# Engineering a nanobody against a Rhodobacterales toxin

The target is a toxin from Rhodobacterales, or possibly one domain of it.

Target sequence: MPEIKFTNAARRDLKSIFTYSTRKWGQQQAKRYADQLFVHVEKIASDAVFSKNIPSTPRDLRQSSVGRHLIIFEQTDGQILIVRVLHEAMDITRHIGQSD

Starting nanobody, numbered sequentially along the chain: QVQLVESGGGVVQTGDSLMLSCTVSGHTSSVNVMGWFRQTPRKQREFVAAIMVITDLTIYGNSVKGRFTVSRDNAKNMVYLRMNSLKPEDTAVYFCAVSSSIRLSLFDNPDLWYWGQGTQVTVSS

Folding the sequences together gives this model.
Amino acid sequence: MPEIKFTNAARRDLKSIFTYSTRKWGQQQAKRYADQLFVHVEKIASDAVFSKNIPSTPRDLRQSSVGRHLIIFEQTDGQILIVRVLHEAMDITRHIGQSD
Amino acid sequence: QVQLVESGGGVVQTGDSLMLSCTVSGHTSSVNVMGWFRQTPRKQREFVAAIMVITDLTIYGNSVKGRFTVSRDNAKNMVYLRMNSLKPEDTAVYFCAVSSSIRLSLFDNPDLWYWGQGTQVTVSS
């Protein structure tokens, strides 16, 4: 099973999601949703969930849907790097730093 | 094997602040969360606070929310508990604890944790 790492941006995304979820639905529901996201990350690492390439990016990035979010990640030899955790309505290319 | 050493306990007055620290050593590669529980003689161990190693997400028990802060030093494998506005009801043995679980909804399950020896905190009127 590959090593799972998070970029600083992905960590900030998770903190924002948890803060928002706590304010909207309370801490117990926010914990359950965070658990859903982390379980999905483990499934990405074990190649147990659907994912697809993100076209037109400068890196070989992949996406996988869970709940209301998209996990944006890069897979390399022995490592899964979680790059972002974006709301499903967001424009992926604007939020992952694509050059003009 | 993981070793946990708590420090910083003692006797303080109502309204005081106190900081506990815990050094986590040994086989720490499987430690995914660090945290604190407390116990009084008549109750089961109560979840106080935890911080996830990978994400720095923090979770607090309802009785300490807004008064206590959990933090860690990544380089030193240390976890801290800053306790503000202490009340006599906070008097307890405080345990440092670690777990390999990443399930936030399970953090209040004492069976998932490896425990330190505890440090006494006593809050006088």

All structures and binding effects described here are predicted by computation, not measured in the laboratory.

Step 1. T55I in CDR2 and L106E in CDR3 together improve predicted binding. The nanobody's Thr55 touches only target Phe38, whereas isoleucine also reaches Arg11 and Leu14, although nanobody Leu57 gives up its own contact with Phe38. Position 106 has no lasting contact before or after. The larger nonpolar side chain at 55 probably suits this hydrophobic patch, but the two effects are not separated. Both substitutions are kept, and this design becomes the current lead.

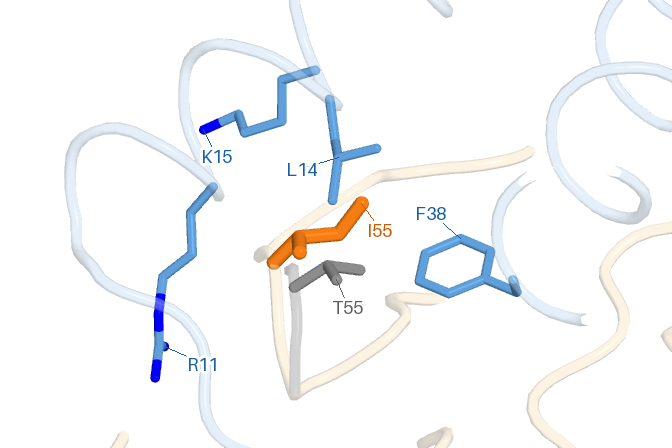
T55I beside target Arg11, Leu14, Lys15 and Phe38, with the old side chain in gray, the new one in orange and target residues in blue. Dashes in these pictures mark polar contacts in a single prediction; the discussion ignores those that don't recur across predictions.

Step 2. The pair M52D and I55V, both in CDR2, ranks lower than the current lead. Met52 and Ile55 each rest against target Phe38. Aspartate leaves the target altogether, and the shorter valine retains only Arg11 and Leu14. Nanobody Leu57 returns to Phe38 and Ile59 picks up target Gln27 and Lys31, apparently without making up the difference. Poorer coverage of the Phe38 ring may be the cause, and the pair is dropped.

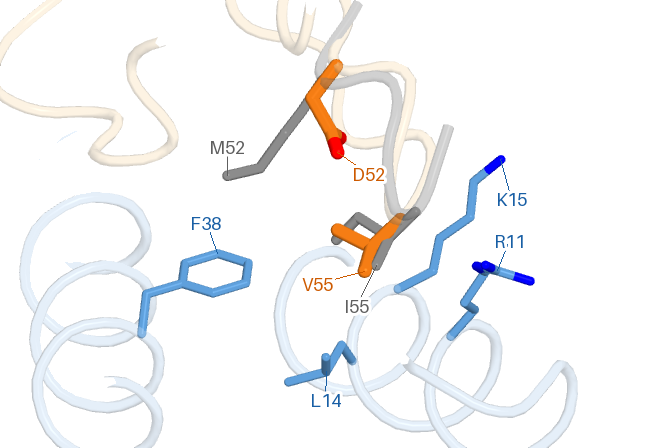
I55V and M52D with target Arg11, Leu14, Lys15 and Phe38.

Step 3. Combining D56Y in CDR2 with R103E in CDR3 brings a large predicted loss. In the current lead, Asp56 only grazes target Lys15, and Arg103 lies against target Asp35. The variant cannot be placed reliably on the toxin, so its contacts are unknown. Glutamate might be repelled by Asp35, and tyrosine removes a negative charge near Lys15, but either explanation is conjecture. Neither substitution is kept.

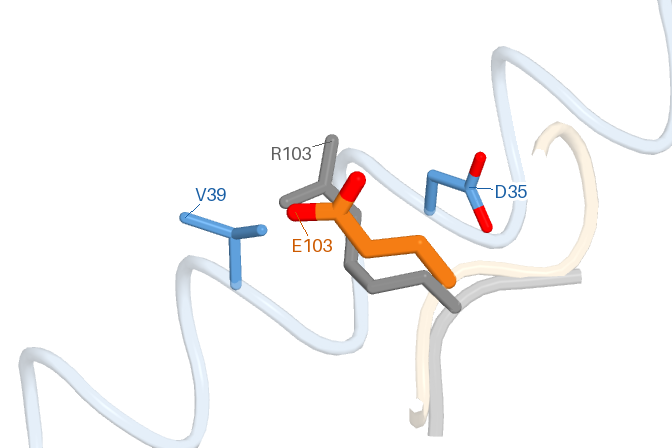
R103E with target Asp35 and Val39.

Step 4. S105G, in CDR3, is disfavored by the calculation. Ser105 hydrogen-bonds to target Asp35 through both its backbone and its hydroxyl. Glycine keeps only the backbone bond, and the neighboring Leu104 loses touch with target Phe38. The missing hydroxyl and the added flexibility of glycine may together loosen this part of the loop. Serine stays.

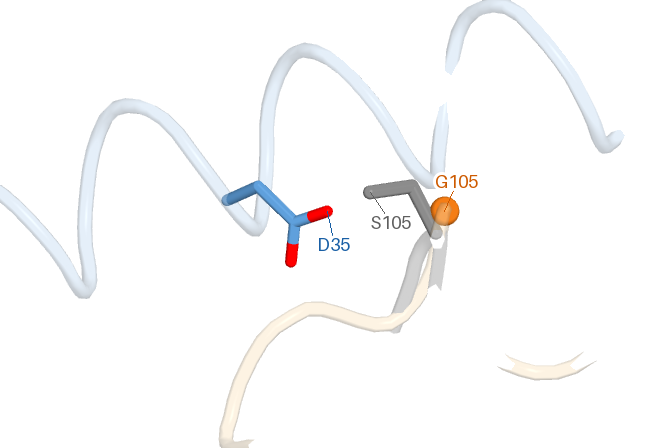
S105G beside target Asp35.

Step 5. With R103Y, predicted binding is essentially unchanged. Tyrosine preserves arginine's contact with target Asp35, extends to Val39 and hydrogen-bonds to Glu42, while nanobody Leu104 loses Phe38. These changes may roughly cancel, and they suggest that position 103 does not require a positive charge. The current lead retains arginine.

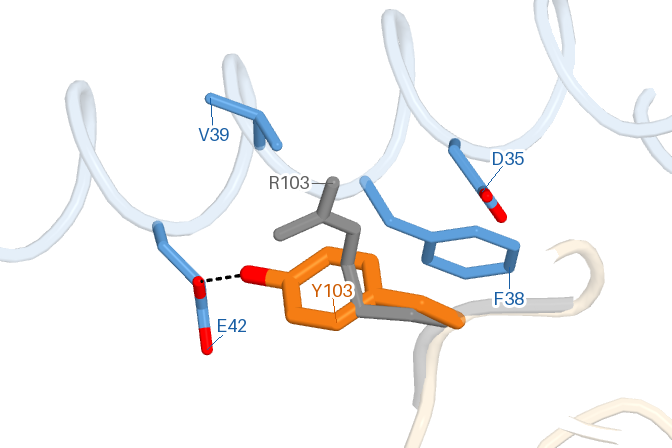
R103Y with target Asp35, Phe38, Val39 and Glu42.

Step 6. R103I with L104R scores below the current lead. Leu104 sits among target Phe18, Lys31, Ala34 and Phe38, with its backbone hydrogen-bonded to Asp35. Arginine trades all of this for a salt bridge to Asp35, and Ile103 touches Glu42 instead of Asp35. The nanobody also settles in a different position, where Ile54 and Ile55 find new aromatic contacts but Ser105 loses its backbone bond to Asp35. The salt bridge seems a poor exchange for a well-seated loop, and the pair is rejected.

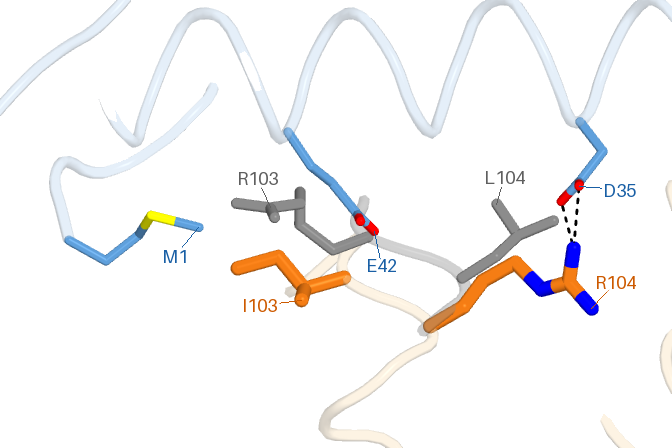
L104R and R103I with target Met1, Asp35 and Glu42, the old nanobody being superimposed on the new pose.

Step 7. L57W, in CDR2, reduces predicted binding. Tryptophan keeps leucine's contact with target Phe18 and adds Ala30, but its neighbors rearrange. Nanobody Ile59 and Leu104 both lose Phe18, with Ile59 turning to target Gln27 and Lys31, and Ile55 exchanges Phe38 for Phe18. The bulky ring probably crowds a surface that several smaller side chains otherwise share. Leucine is retained.

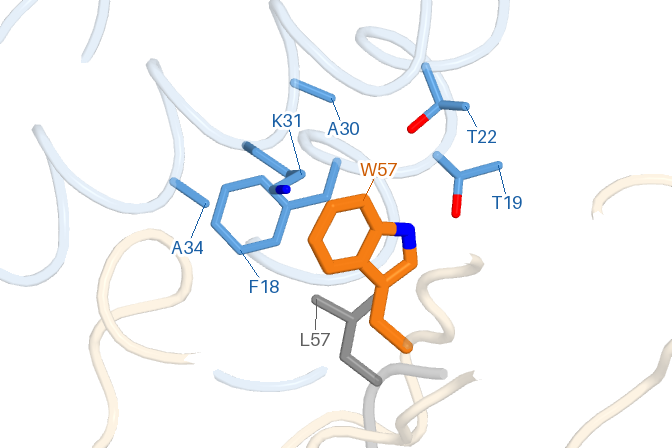
L57W with target Phe18, Thr19, Thr22, Ala30, Lys31 and Ala34.

Step 8. I54R, in CDR2, produces a large predicted gain. Like isoleucine, arginine lies against target Phe6 and forms a backbone hydrogen bond to Arg11, but it also makes a salt bridge with Glu42. In CDR3, Ile102 gains contacts with target Phe38 and Val39. A long, positive side chain plausibly suits this site because its hydrocarbon stem can cover an aromatic ring while its tip approaches an acidic residue. The substitution joins the current lead.

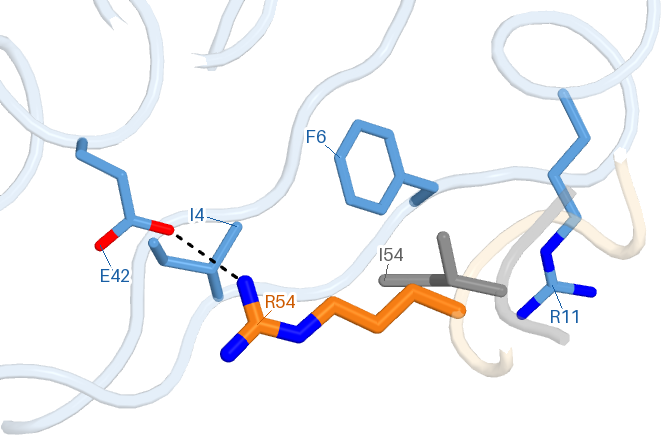
I54R with target Ile4, Phe6, Arg11 and Glu42.

Step 9. L104W paired with S105I ranks far lower. Tryptophan stays against target Lys31, Ala34 and Phe38 and leans on Asp35, but lacks leucine's contact with Phe18. Ile105 touches target Gln28 and has no hydroxyl to offer Asp35, and nanobody Ile102 slips off Val39. Both backbone bonds to Asp35 survive, so the loss may reflect excess bulk, the missing hydroxyl or both. The pair is discarded.

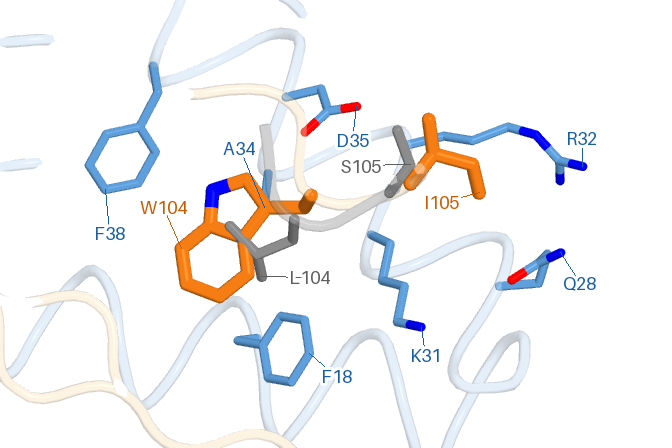
L104W and S105I with target Phe18, Gln28, Lys31, Arg32, Ala34, Asp35 and Phe38.

Step 10. Predicted binding falls sharply with D56E and L57A. In the current lead, Asp56 brushes target Lys15, while Leu57 covers Lys15 and Phe18. No dependable arrangement emerges for the variant. Shrinking leucine to alanine removes considerable nonpolar surface and seems the likelier cause, although the longer acid at 56 cannot be excluded. Both positions stay as they were.

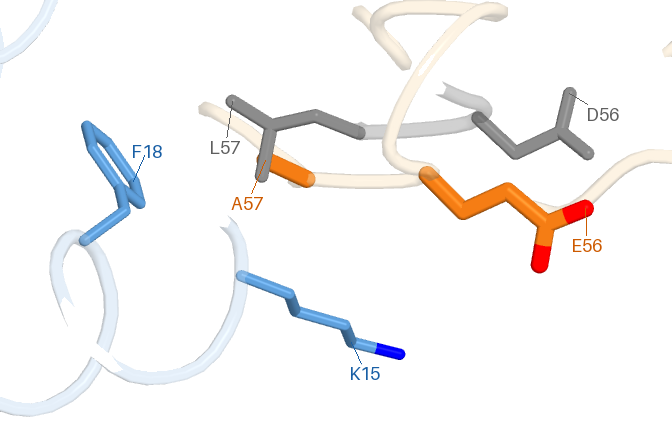
L57A and D56E with target Lys15 and Phe18.

Step 11. M52E with the CDR3 substitution I102P ranks about level with the current lead. Glutamate maintains methionine's contact with target Phe38. Proline gives up isoleucine's contacts with Phe38 and Val39 and only skims Asp35 and Glu42. Nanobody Arg54 moves from target Phe6 to Phe38, and Leu104 loses Phe18 and Ala34. The contacts do not explain why so much lost packing costs so little. Neither substitution is adopted.

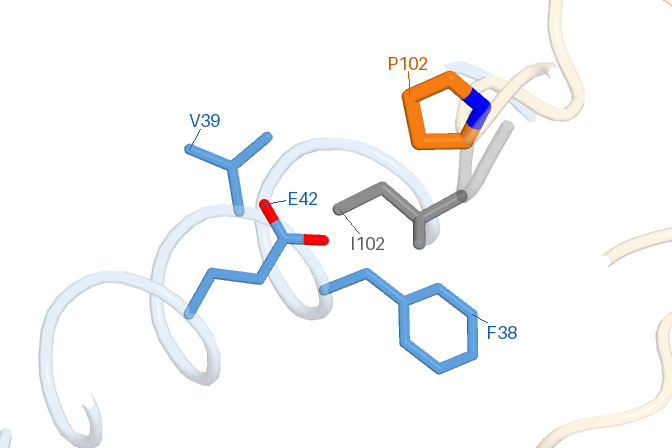
I102P with target Phe38, Val39 and Glu42.

Step 12. The calculation strongly disfavors I55V with L104G. In the current lead, Ile55 spans target Phe6, Arg11, Leu14 and Phe38 and makes a backbone hydrogen bond to Lys15, while Leu104 fills the space between Phe18 and Phe38. The variant yields no trustworthy model of the complex. Trimming both loops at once probably removes too much buried surface, and the pair is set aside.

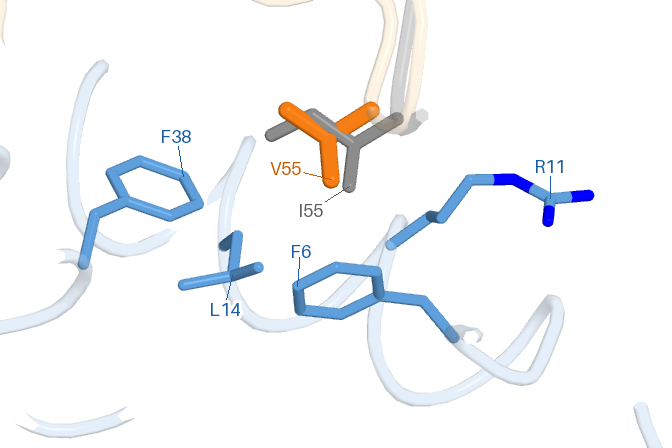
I55V with target Phe6, Arg11, Leu14 and Phe38.

Step 13. R54K and L104T together leave predicted binding about where it was. Lys54 keeps target Phe6 and hydrogen-bonds to the backbone of Ile4, replacing arginine's bonds to Arg11 and Glu42. Thr104 loses Phe18, Ala34 and Phe38, but stays against Lys31 and adds hydrogen bonds to the Lys31 backbone and to Asp35. Nanobody Leu57 picks up Phe38, while Ile55 loses its bond to Lys15. New polar bonds may be compensating for lost packing, and the Arg54 salt bridge appears replaceable. The current lead stands.

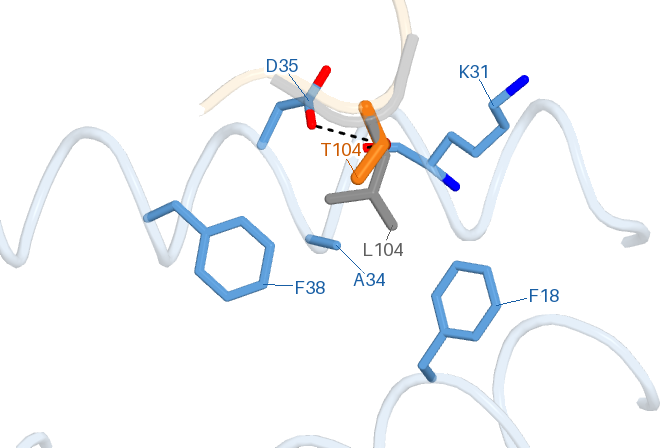
L104T with target Phe18, Lys31, Ala34, Asp35 and Phe38.

Step 14. V31I in CDR1, combined with M52E, brings neither a clear predicted gain nor a loss. Nanobody position 31 stays clear of the target, and Glu52 again takes methionine's place against target Phe38. Nanobody Arg54 gains Phe38, while Ile102 loses Phe38, Val39 and Glu42. As in step 11, the Ile102 contacts seem dispensable. The pair is not carried forward.

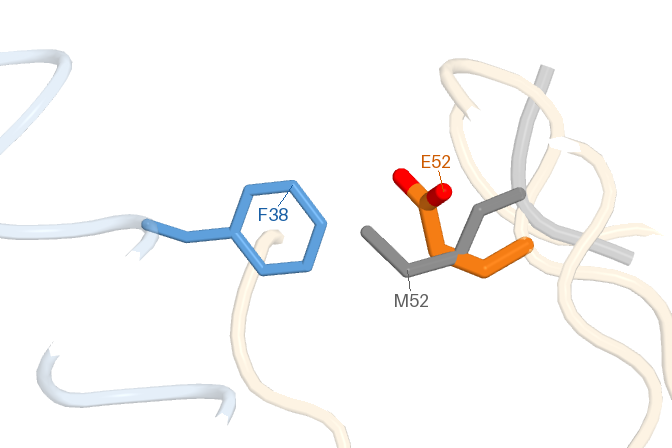
M52E beside target Phe38.

Step 15. R103K with S105D scores about the same as the current lead. Lysine reproduces arginine's contacts with target Asp35 and Val39. Asp105 keeps the backbone bond to Asp35 but replaces serine's hydroxyl bond with a nearby like charge. Nanobody Ile55, Ile102 and Leu104 also lose their links to target Lys15, Phe38 and Ala34, respectively. The contacts do not account for this tolerance, though the positive target residues Lys31 and Arg32 might offset the repulsion. Neither substitution is kept.

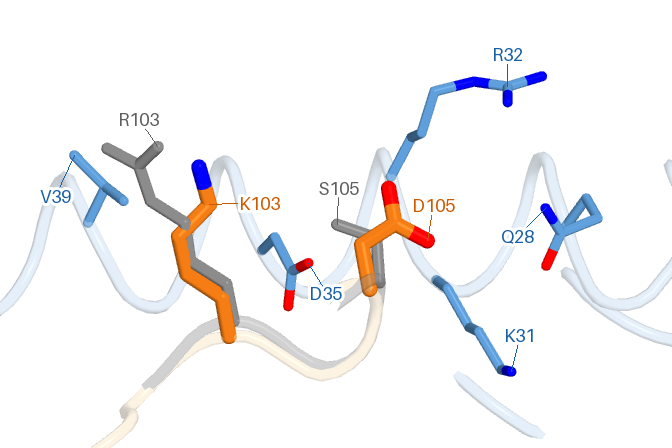
S105D and R103K with target Gln28, Lys31, Arg32, Asp35 and Val39.

Step 16. L104G alone causes a large predicted loss. Leucine's contacts with target Phe18, Lys31, Ala34 and Phe38 depend on a side chain that glycine lacks, and the variant finds no reliable position on the toxin. This substitution could by itself account for the result of step 12. Unlike threonine, glycine offers no side-chain bonds in exchange, and it probably makes the loop more flexible too. Leucine remains.

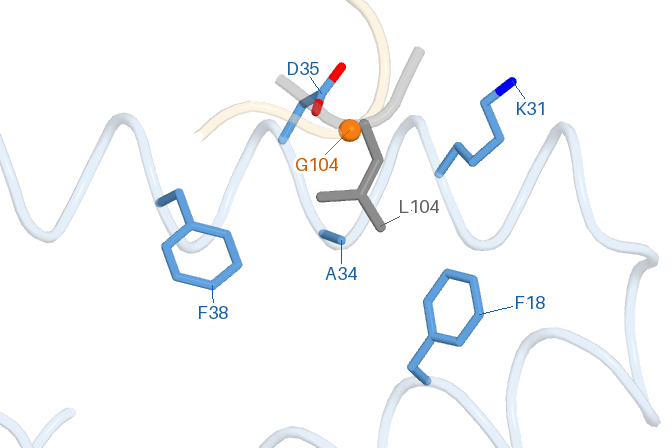
L104G with target Phe18, Lys31, Ala34, Asp35 and Phe38.

Step 17. For I55H with L57I, the ranking hardly moves. Histidine keeps target Phe6, Leu14 and Phe38 but loses Arg11 and the backbone bond to Lys15. Ile57 retains Lys15 and Phe18 and adds Leu14. Nanobody Ile59 gains target Lys31, while Met52 leaves Phe38. The hydrophobic patch stays largely covered, which may explain the even result. The current lead is unchanged.

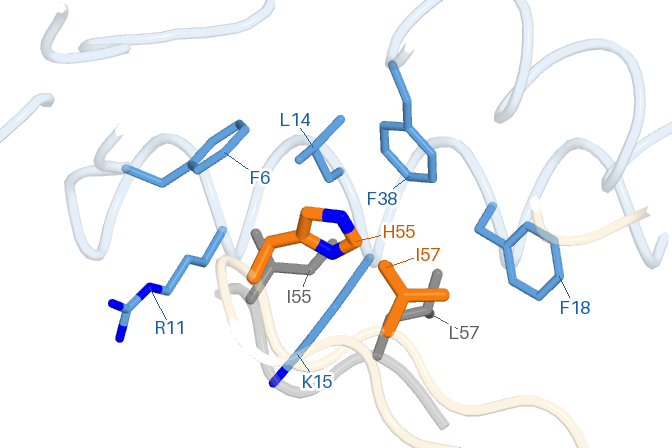
I55H and L57I with target Phe6, Arg11, Leu14, Lys15, Phe18 and Phe38.

Step 18. L104E scores far below the current lead. The modelled complex is too uncertain to show what replaces leucine's contacts. Glutamate would put a negative charge between target Phe18 and Phe38 and close to Asp35, so the cost of burying that charge and repulsion from the aspartate are both plausible causes. The substitution is rejected.

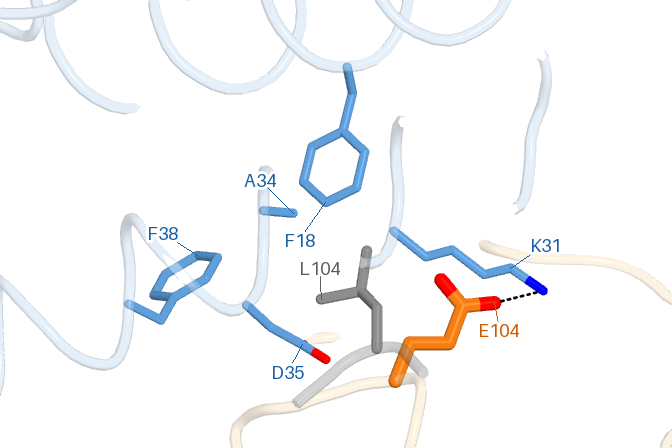
L104E with target Phe18, Lys31, Ala34, Asp35 and Phe38.

Step 19. M52E with S105T is favored by the calculation. Threonine preserves both of serine's hydrogen bonds to target Asp35 and, with its extra methyl group, also rests against Lys31 and Arg32. Glu52 no longer holds target Phe38. Nanobody Arg54 moves onto that ring, giving up Phe6, Arg11 and its salt bridge with Glu42, which pairs with nanobody Arg103 in this model. Leu104 also draws closer to Asp35. Because M52E brought no gain in two earlier pairs, threonine is the likelier contributor, although it is never tested alone. Both substitutions are kept.

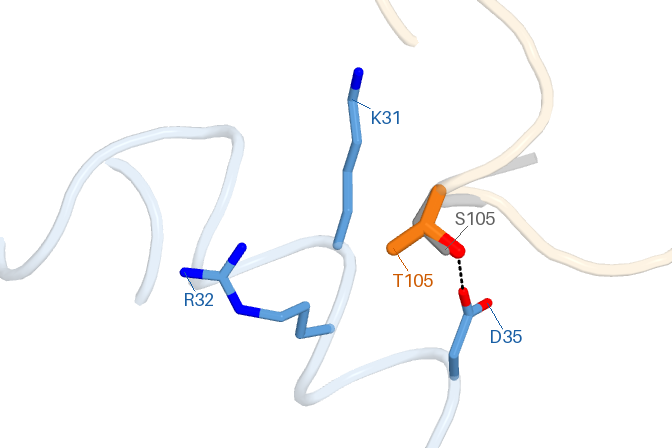
S105T with target Lys31, Arg32 and Asp35.

The best design overall carries M52E, I54R, T55I, S105T and L106E. It ranks far higher than the starting nanobody, and its interface is predicted with confidence.

Final sequence: QVQLVESGGGVVQTGDSLMLSCTVSGHTSSVNVMGWFRQTPRKQREFVAAIEVRIDLTIYGNSVKGRFTVSRDNAKNMVYLRMNSLKPEDTAVYFCAVSSSIRLTEFDNPDLWYWGQGTQVTVSS

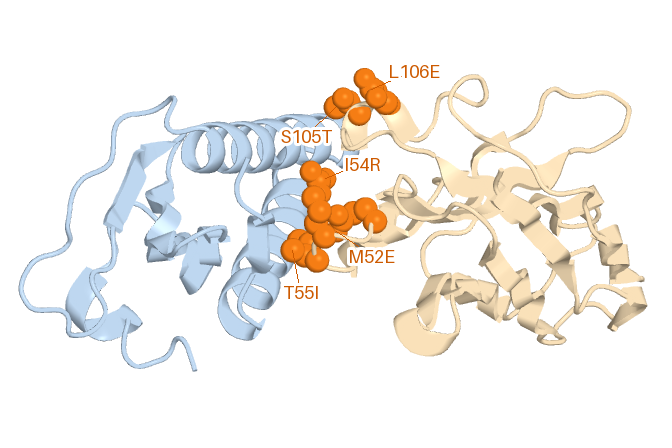
The final complex, with the target in pale blue, the nanobody in pale orange and side chains that differ from the start as orange spheres.

The predictions favor a binder that covers the toxin's hydrophobic patch, formed by Phe6, Leu14, Phe18 and Phe38, with medium-sized side chains. In CDR2, isoleucine at 55 and leucine at 57 serve well, supported by Ile59, and histidine with isoleucine is a comparable pair. Position 54 favors a long, positive side chain, whose partners vary between models. In CDR3, position 104 suits leucine, with threonine tolerated alongside Lys54, and position 105 suits a small hydroxyl-bearing residue, with threonine in the best design. The backbones of both positions bond to target Asp35. Position 103 accepts arginine, lysine or tyrosine, and position 102 appears to matter little. At the rim of the final model, nanobody Tyr60 makes a backbone bond to target Gln27, and Asp108 pairs with target Lys31.

The calculations argue most clearly against glycine or glutamate at 104, glycine at 105 and tryptophan at 57. Valine at 55, alanine at 57, glutamate at 103, arginine or tryptophan at 104 and isoleucine at 105 also warrant caution, although each appears only in disfavored pairs.